# Nanobody swaps against a Hungatella lectin domain protein

The target is a calcium-mediated lectin domain-containing protein from Hungatella, possibly just one domain of it.

Target sequence: MTISNQTGETLVAHNEERNWGIWYLGGKDKSAPVSINAGETKEVFGIRASKGTATGYQGQCTWIGASGSLTLSIEVPYSKDNKSSLKVSGMYNVDGWNELPPRGHHFDHLLTITKVD

Starting nanobody: EVQLVESGGGLVQPGRSLTLSCAASGFTFRNNFAGWYRQAPGKQRELVAAIQDDITFAADSVKGRFTISRDNAKNSIYLQMNSLRPEDTALYYCAAPNNALKIRYWGQGTQVTVSS

Modelled complex:
């Protein structure tokens, strides 16, 4: 997951780990999602299934800025359809979001966040 | 018609506490982003604290001293301000966006003055 923060405001990550799967970043497991400074484009996290389990992965992260928030929820279960959502609140808009397809275990997104007005 | 009404400001001594309240009509705080902002004379308005669902945020300058909360039954948000300092002197506003229209509603503000 990569975010391009074009809002002019810092987006501060509030990490929520779930029982399914592992956050990773920069090739390191158990890395929390990270904050994004104004004008920055970077990978903010990856998430994967725990090895040796048939559980898939599930994660949620919220970024809060001065003008709103973004909450991303991803669920990739082993034997059921994928679920995903992006809740955008306040004065932010997001480009590049698509719900995960019902099947598959590996996804990548580039989101561009802008501020309305 | 959206109205936000702040209350609870006043003159207090350093080290004391205040609780600000913001009651809304025409808007529901439940499940929506909302925040407290402040503006001191000659400065830009800044975020003090925000709430989205069960997640709260406080600016670094007030972290550990100020806490935002929400009461959905009263459709109100609050700012608990502890260990007040003269630097906290400002006009405090609550604000709430309309997500669909992408406009922001502001209250009239409540003055907080921290002085000996």
């Amino acid at each position: 997951m990569t975010i391009s923060n074009q809002t002019g405001e810092t987006l501060v990550a509030h990490n929520e780990e779930r029982n399914w799967g592992i956050w990773y970043l920069g090739g390191k497991d158990k890395s929390a999602p990270v904050s994004i400074n104004a004008g920055e484009t970077k990978e903010v996290f990856g998430i994967r299934a725990s090895k040796g389990t048939a559980t898939g992965y599930q994660g949620q992260c919220t970024w809060i800025g001065a003008s709103g928030s973004l909450t991303l929820s991803i669920e990739v279960p082993y034997s059921k359809d994928n679920k995903s959502s992006l809740k955008v609140s306040g004065m932010y808009n997001v480009d590049g979001w698509n719900e995960l397809p019902p099947r598959g275990h590996h996804f990548d997104h580039l989101l561009t966040i802008t501020k309305v007005d | 018609e959206v109205q936000l009404v702040e209350s609870g400001g006043g003159l207090v001594q350093p080290g004391r506490s205040l609780t600000l309240s913001c009651a809304a009509s025409g808007f529901t705080f439940r499940n929506n982003f909302a925040g407290w902002y402040r503006q001191a004379p000659g400065k830009q308005r800044e975020l003090v604290a925000a709430i989205q669902d069960d997640i709260t945020f406080a600016a670094d300058s007030v972290k550990g001293r100020f806490t935002i909360s929400r009461d959905n039954a009263k459709n109100s948000i609050y700012l608990q301000m502890n260990s007040l300092r003269p630097e906290d002197t400002a006009l405090y506003y609550c604000a709430a966006p309309n997500n669909a229209l992408k406009i922001r509603y502001w209250g009239q503000g409540t003055q907080v003055t921290v002085s000996s």

The site combines target strand residues, including V12, H14, T62, I64, S69, K87 and S89, with loops at A66–S67 and G90–M91. Numbering runs sequentially along each chain and follows no antibody scheme. All structures and binding effects here come from computation, not experiment.

Each variant alters the running best, initially the starting nanobody. Below, residues are the binder's unless assigned to the target.

## R104P

R104 in CDR3 hydrogen-bonds to target S67 and rests against target M91. With proline here, predicted binding is much weaker, and no reliable pose emerges. Proline removes the long side chain and restricts the backbone, and either could be responsible.

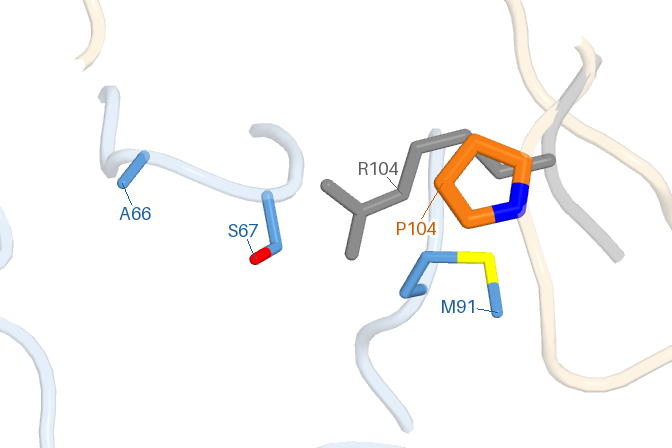
R104P on the earlier design's pose, with the old side chain gray, the new one orange and target A66, S67 and M91 blue. Only one of the repeated predictions is pictured each time, with dashes for its possible hydrogen bonds; some don't hold up in repeat predictions, and the text doesn't count them.

## Q52Y/I55R

In CDR2, Q52 hydrogen-bonds to target S69 and S89, while I55 lies against target H14 and T62. The double swap underperforms badly in silico. Its placement is uncertain, but the larger side chains may crowd the target's strands.

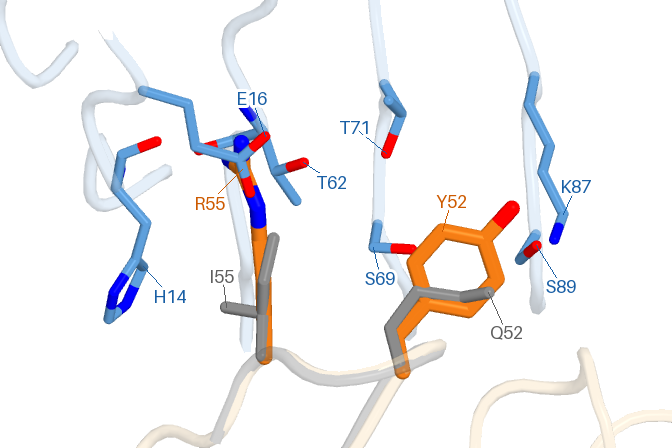
Q52Y/I55R overlaid on the earlier pose, near target H14, T62, S69 and S89.

## F33Y/T56D

F33 in CDR1 covers target S67, G68 and S69, whereas T56 in CDR2 only grazes target H14. The predicted effect is strongly negative, leaving no trustworthy contacts to inspect. Burying a hydroxyl, adding a charge, or both could be costly.

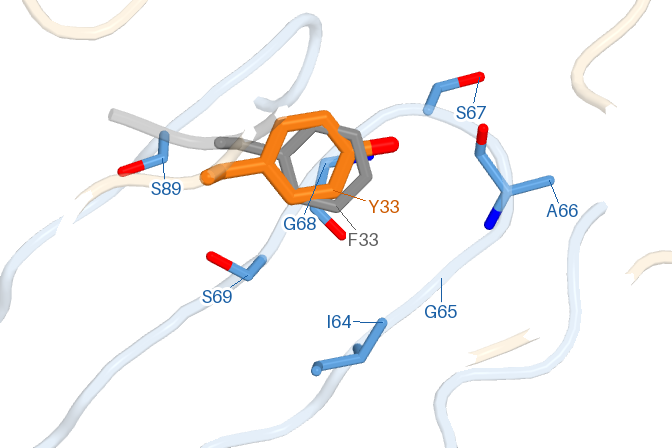
F33Y beside the target stretch from I64 to S69.

## F33S/F57Y

This variant changes two rings: F33, over target S67–S69, and CDR2's F57, against target V12, H14 and I64. It is a far poorer predicted binder, with no settled pose. Serine may leave a gap where the F33 ring sat, though this pair alone cannot assign the loss.

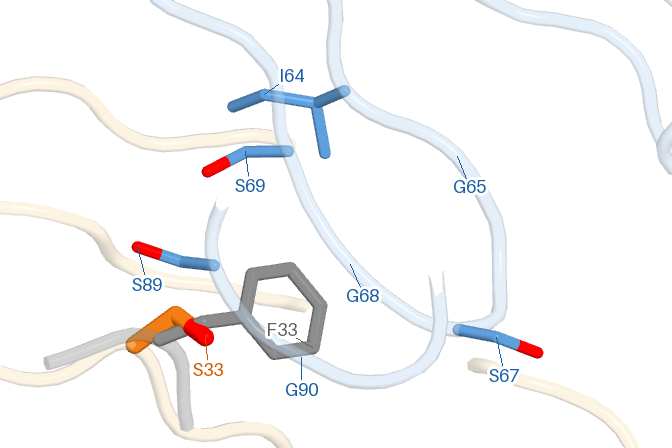
F33S on the earlier pose, with target S67, G68 and S69.

## T56D

Here the only swap is at T56, on the fringe of target H14. Predicted binding is reduced, and the complex cannot be placed reliably. So marginal a contact does not explain the loss. The drop is smaller than with F33Y/T56D, suggesting that F33Y does harm of its own.

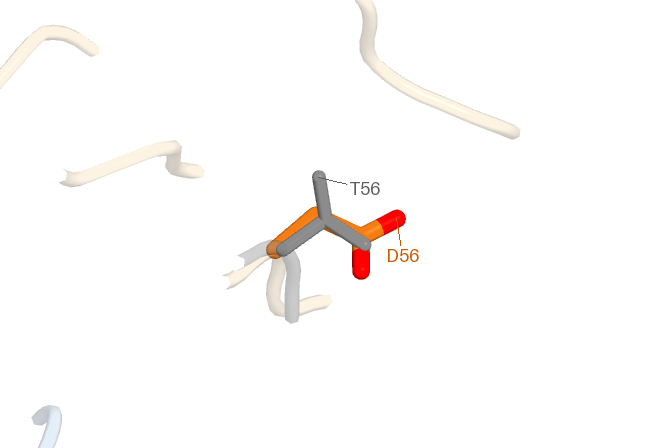
T56D, with no target residue near enough to draw.

## A50G/I103L

A50 in CDR2 brushes target I64, and I103 in CDR3 brushes target M91. Predicted binding is much weaker after these swaps, and the pose is unresolved. Such light contacts offer little explanation, though either residue might support the shape of its own loop.

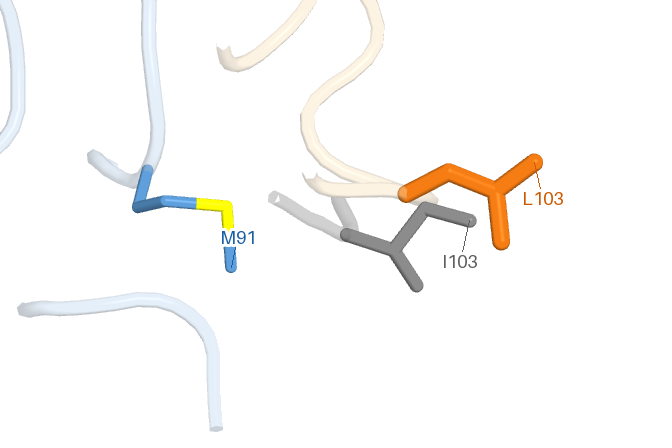
I103L next to target M91.

## I55D

Aspartate replaces the isoleucine lying against target H14 and T62. The predicted effect is large and negative. No dependable structure results, but a charge is probably expensive to bury where a nonpolar side chain sat.

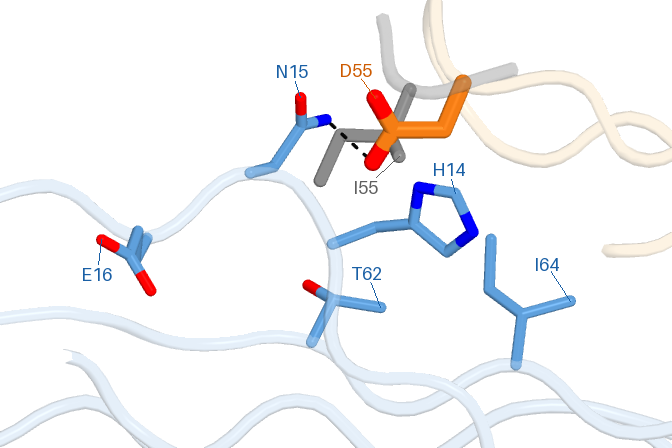
I55D near target H14, E16, T62 and I64.

## R30S/F57Y

R30 in CDR1 has no lasting contact with the target, while F57 sits on target V12, H14 and I64. The pair outperforms the start in silico and becomes the running best.

S30 also makes no consistent contact, and Y57 keeps the same partners. Elsewhere, N31 loses its backbone hydrogen bond to target K87, and F33 leaves target S69. These changes do not explain the gain, and neither swap can be credited alone. Since Y57 is acceptable here, F33S is the likelier culprit in F33S/F57Y.

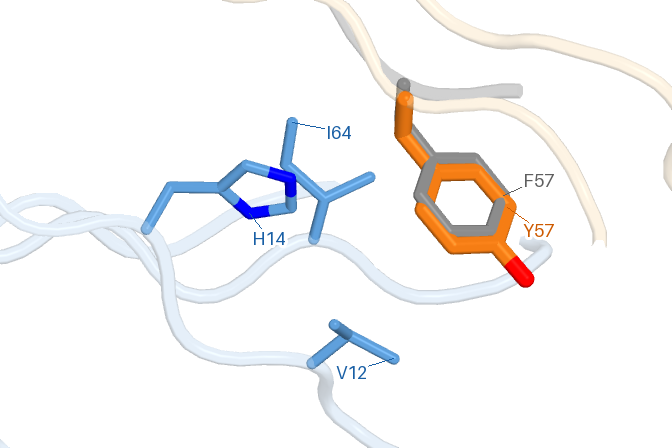
F57Y against target V12, H14 and I64.

## I55N

In the running best, I55 touches target H14, T62 and I64. Asparagine here gives a far poorer predicted binder, without a credible pose. As a neutral amide fares badly too, the trouble with aspartate probably goes beyond charge: this spot appears to need nonpolar packing.

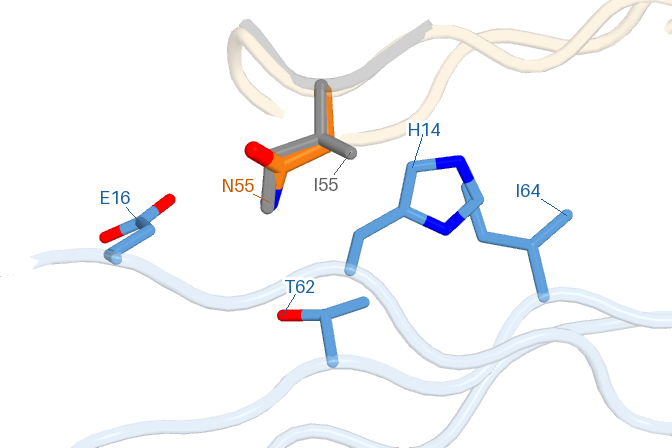
I55N overlaid on the earlier pose, near target H14, T62 and I64.

## F33D/Q52T

F33 now rests on target S67 and G68, and Q52 bridges target S69 and S89 through hydrogen bonds. Swapping both sharply reduces predicted binding and leaves the interface undefined. Aspartate lacks the ring's broad surface, and threonine may be too short to reach the serines.

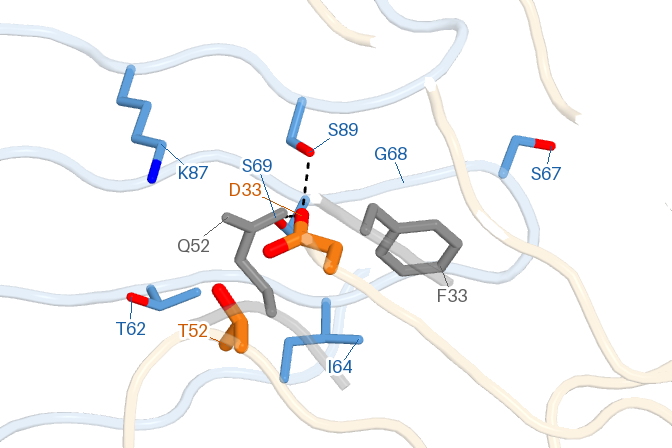
F33D/Q52T with target S67, G68, S69 and S89.

## Q52Y/N99E

Q52 bonds to target S69 and S89. N99 in CDR3 also touches target S89 and hydrogen-bonds to the backbone of target G90. The variant underperforms heavily in silico, with no clear binding geometry. Both variants containing Q52Y fare badly, hinting that a ring fits poorly there, but neither isolates it.

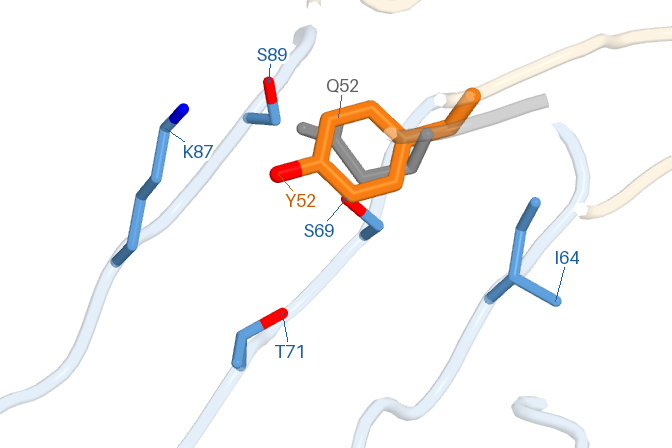
Q52Y near target S69, T71, K87 and S89.

## K102I

K102 in CDR3 hydrogen-bonds to the backbone of target G90 and Y92 and lies along target M91 and V116. With isoleucine, predicted binding is far weaker, and the pose is uncertain. Lysine's long stem and amino tip probably anchor this loop, whereas isoleucine's shorter side chain cannot donate hydrogen bonds.

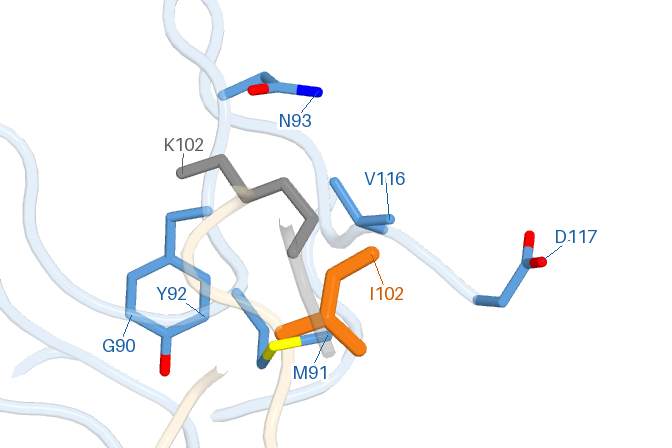
K102I on the earlier pose, with target G90, M91, Y92 and V116.

## Q52L/P97L

Leucines replace Q52, the partner of target S69 and S89, and CDR3's P97, which sits on target G90. The predicted effect is strongly negative, and no convincing complex forms. Lost polarity at 52 or crowding at 97 could account for it.

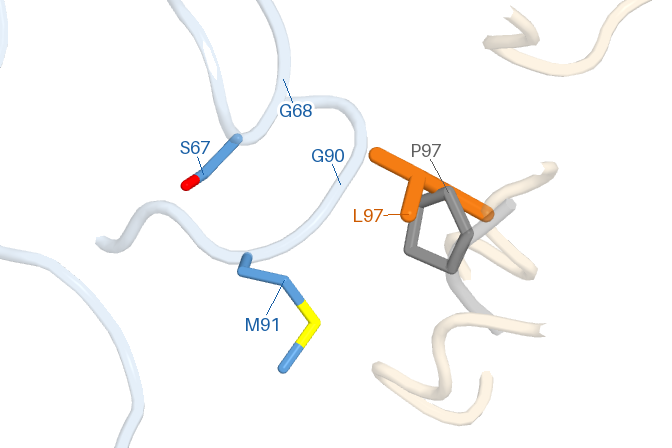
P97L among target S67, G68, G90 and M91.

## R104M

R104 hydrogen-bonds to target S67 and leans on target S67 and M91, but its positive charge lies near target K115. With methionine, predicted binding is improved, and the swap joins the running best.

M104 keeps the packing without the hydrogen bond. The F33 backbone and N99 gain hydrogen bonds to target S89, while P97 loses contact with target M91. Methionine probably helps by removing charge repulsion while keeping a long, flexible side chain, which proline lacks.

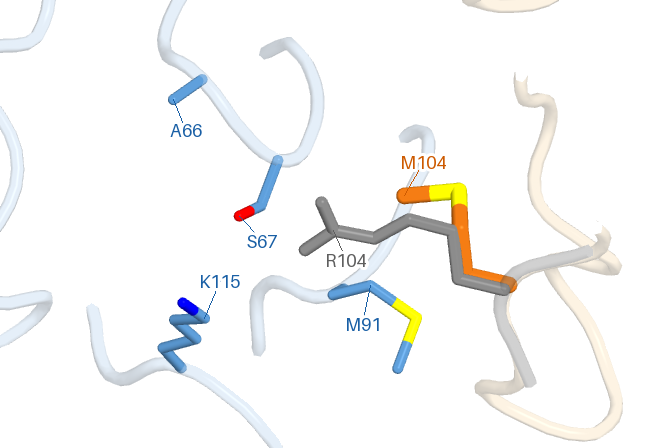
R104M with target A66, S67, M91 and K115.

## I103M

I103 makes only glancing contact with target M91. Methionine leaves predicted binding essentially unchanged and is not kept. M103 is just as peripheral, which may explain the tolerance. Q52 loses its hydrogen bond to target S89, and M104 its contact with target S67, at no evident cost.

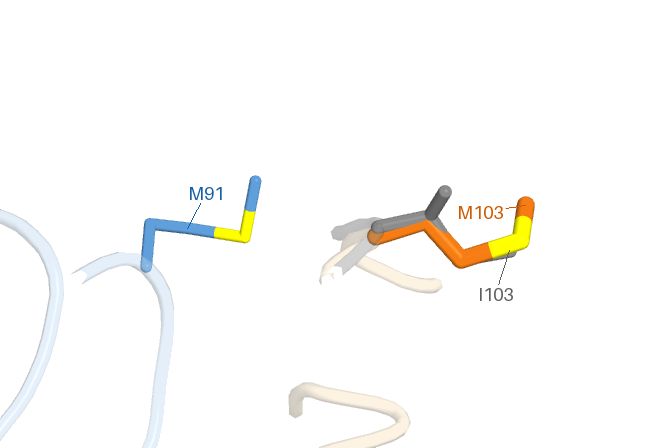
I103M beside target M91.

## N99S/M104Y

N99 hydrogen-bonds to target S89 and the backbone of target G90, while M104 rests on target S67 and M91. The predicted effect is about neutral, so the running best stands.

S99 retains the bond to target G90, and Y104 keeps methionine's partners. P97 and K102 gain contact with target M91, while F33, Q52 and I55 give up interactions. Both swaps seem to preserve their positions' main roles, although opposite effects could be cancelling.

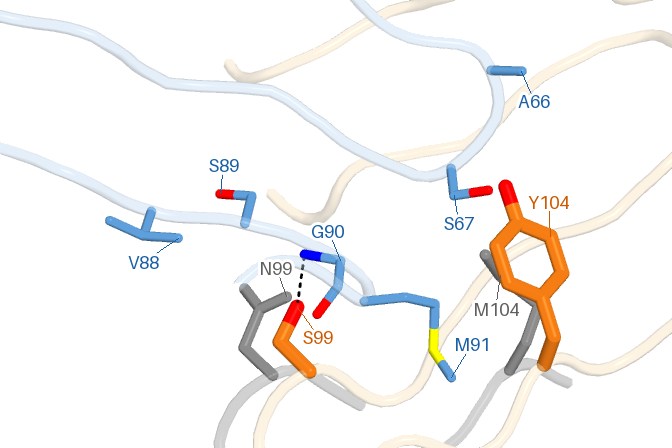
N99S/M104Y near target S67, S89, G90 and M91.

## T56H

T56 skims target H14. With histidine, the design performs about the same in silico, and threonine stays. H56 is equally remote from the target. Its tolerance suggests that the T56D penalty reflects something about aspartate, perhaps its charge, more than a need for threonine.

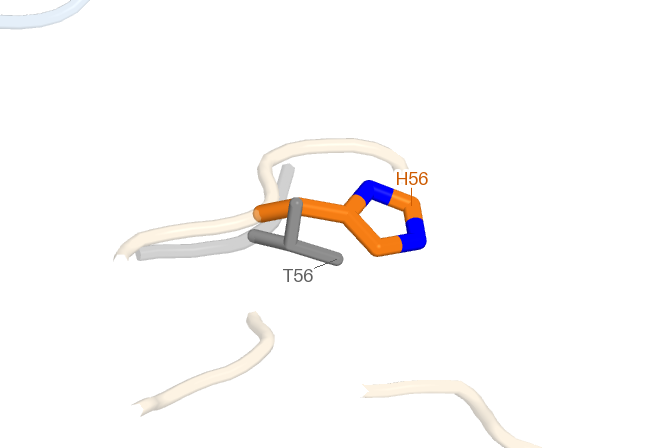
T56H, with no target residue within drawing distance.

## P97V

P97 contacts target G90. Valine here makes a better predicted binder and is carried forward.

V97 reaches both G90 and M91 of the target. F33 gains packing against target S69 and G90 but loses its backbone bond to target S89, and Q52 leaves target S69 to press against target S89. A compact branched side chain may fill this space better than proline. Leucine could be too large, but it appears only alongside Q52L.

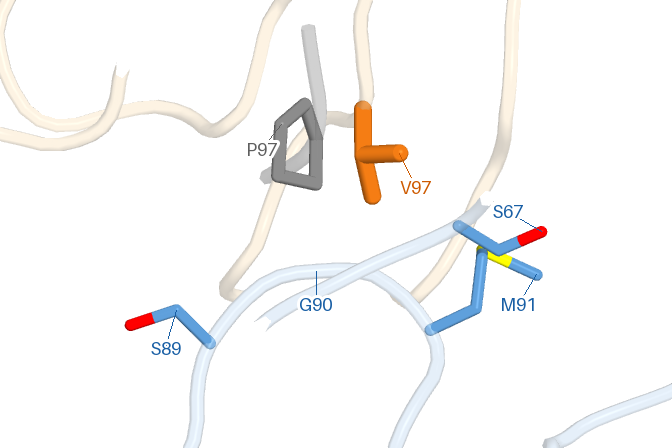
P97V with target S67, S89, G90 and M91.

## R30S/F57Y/P97V/R104M

The overall best design carries these four swaps. It is a far better predicted binder than the start, and its modelled interface is moderately confident.

Final sequence: EVQLVESGGGLVQPGRSLTLSCAASGFTFSNNFAGWYRQAPGKQRELVAAIQDDITYAADSVKGRFTISRDNAKNSIYLQMNSLRPEDTALYYCAAVNNALKIMYWGQGTQVTVSS

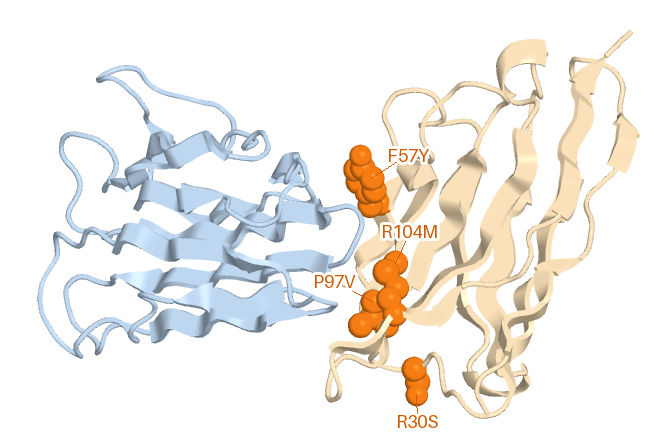
The final complex, with the target pale blue, the binder pale orange and changed side chains as orange spheres.

## What this target wants from a binder

The predictions favor nonpolar packing: phenylalanine at 33 over target A66–S69, isoleucine at 55 by target T62, and an aromatic ring at 57 on target V12, H14 and I64. Around target M91, they favor valine at 97 and a sizeable uncharged side chain at 104.

Among polar contacts, K102 bonding to the target backbone has the clearest support. Y37 bonding to target A66 and D53 pairing with target K87 persist in the final model, though neither is tested. Glutamine at 52 and a small hydrogen-bonding residue at 99 look preferable, on evidence from paired swaps only.

The predictions argue against polar residues at 55, aspartate at 56, isoleucine at 102, proline at 104 and the A50G/I103L pair, and less directly against replacing F33.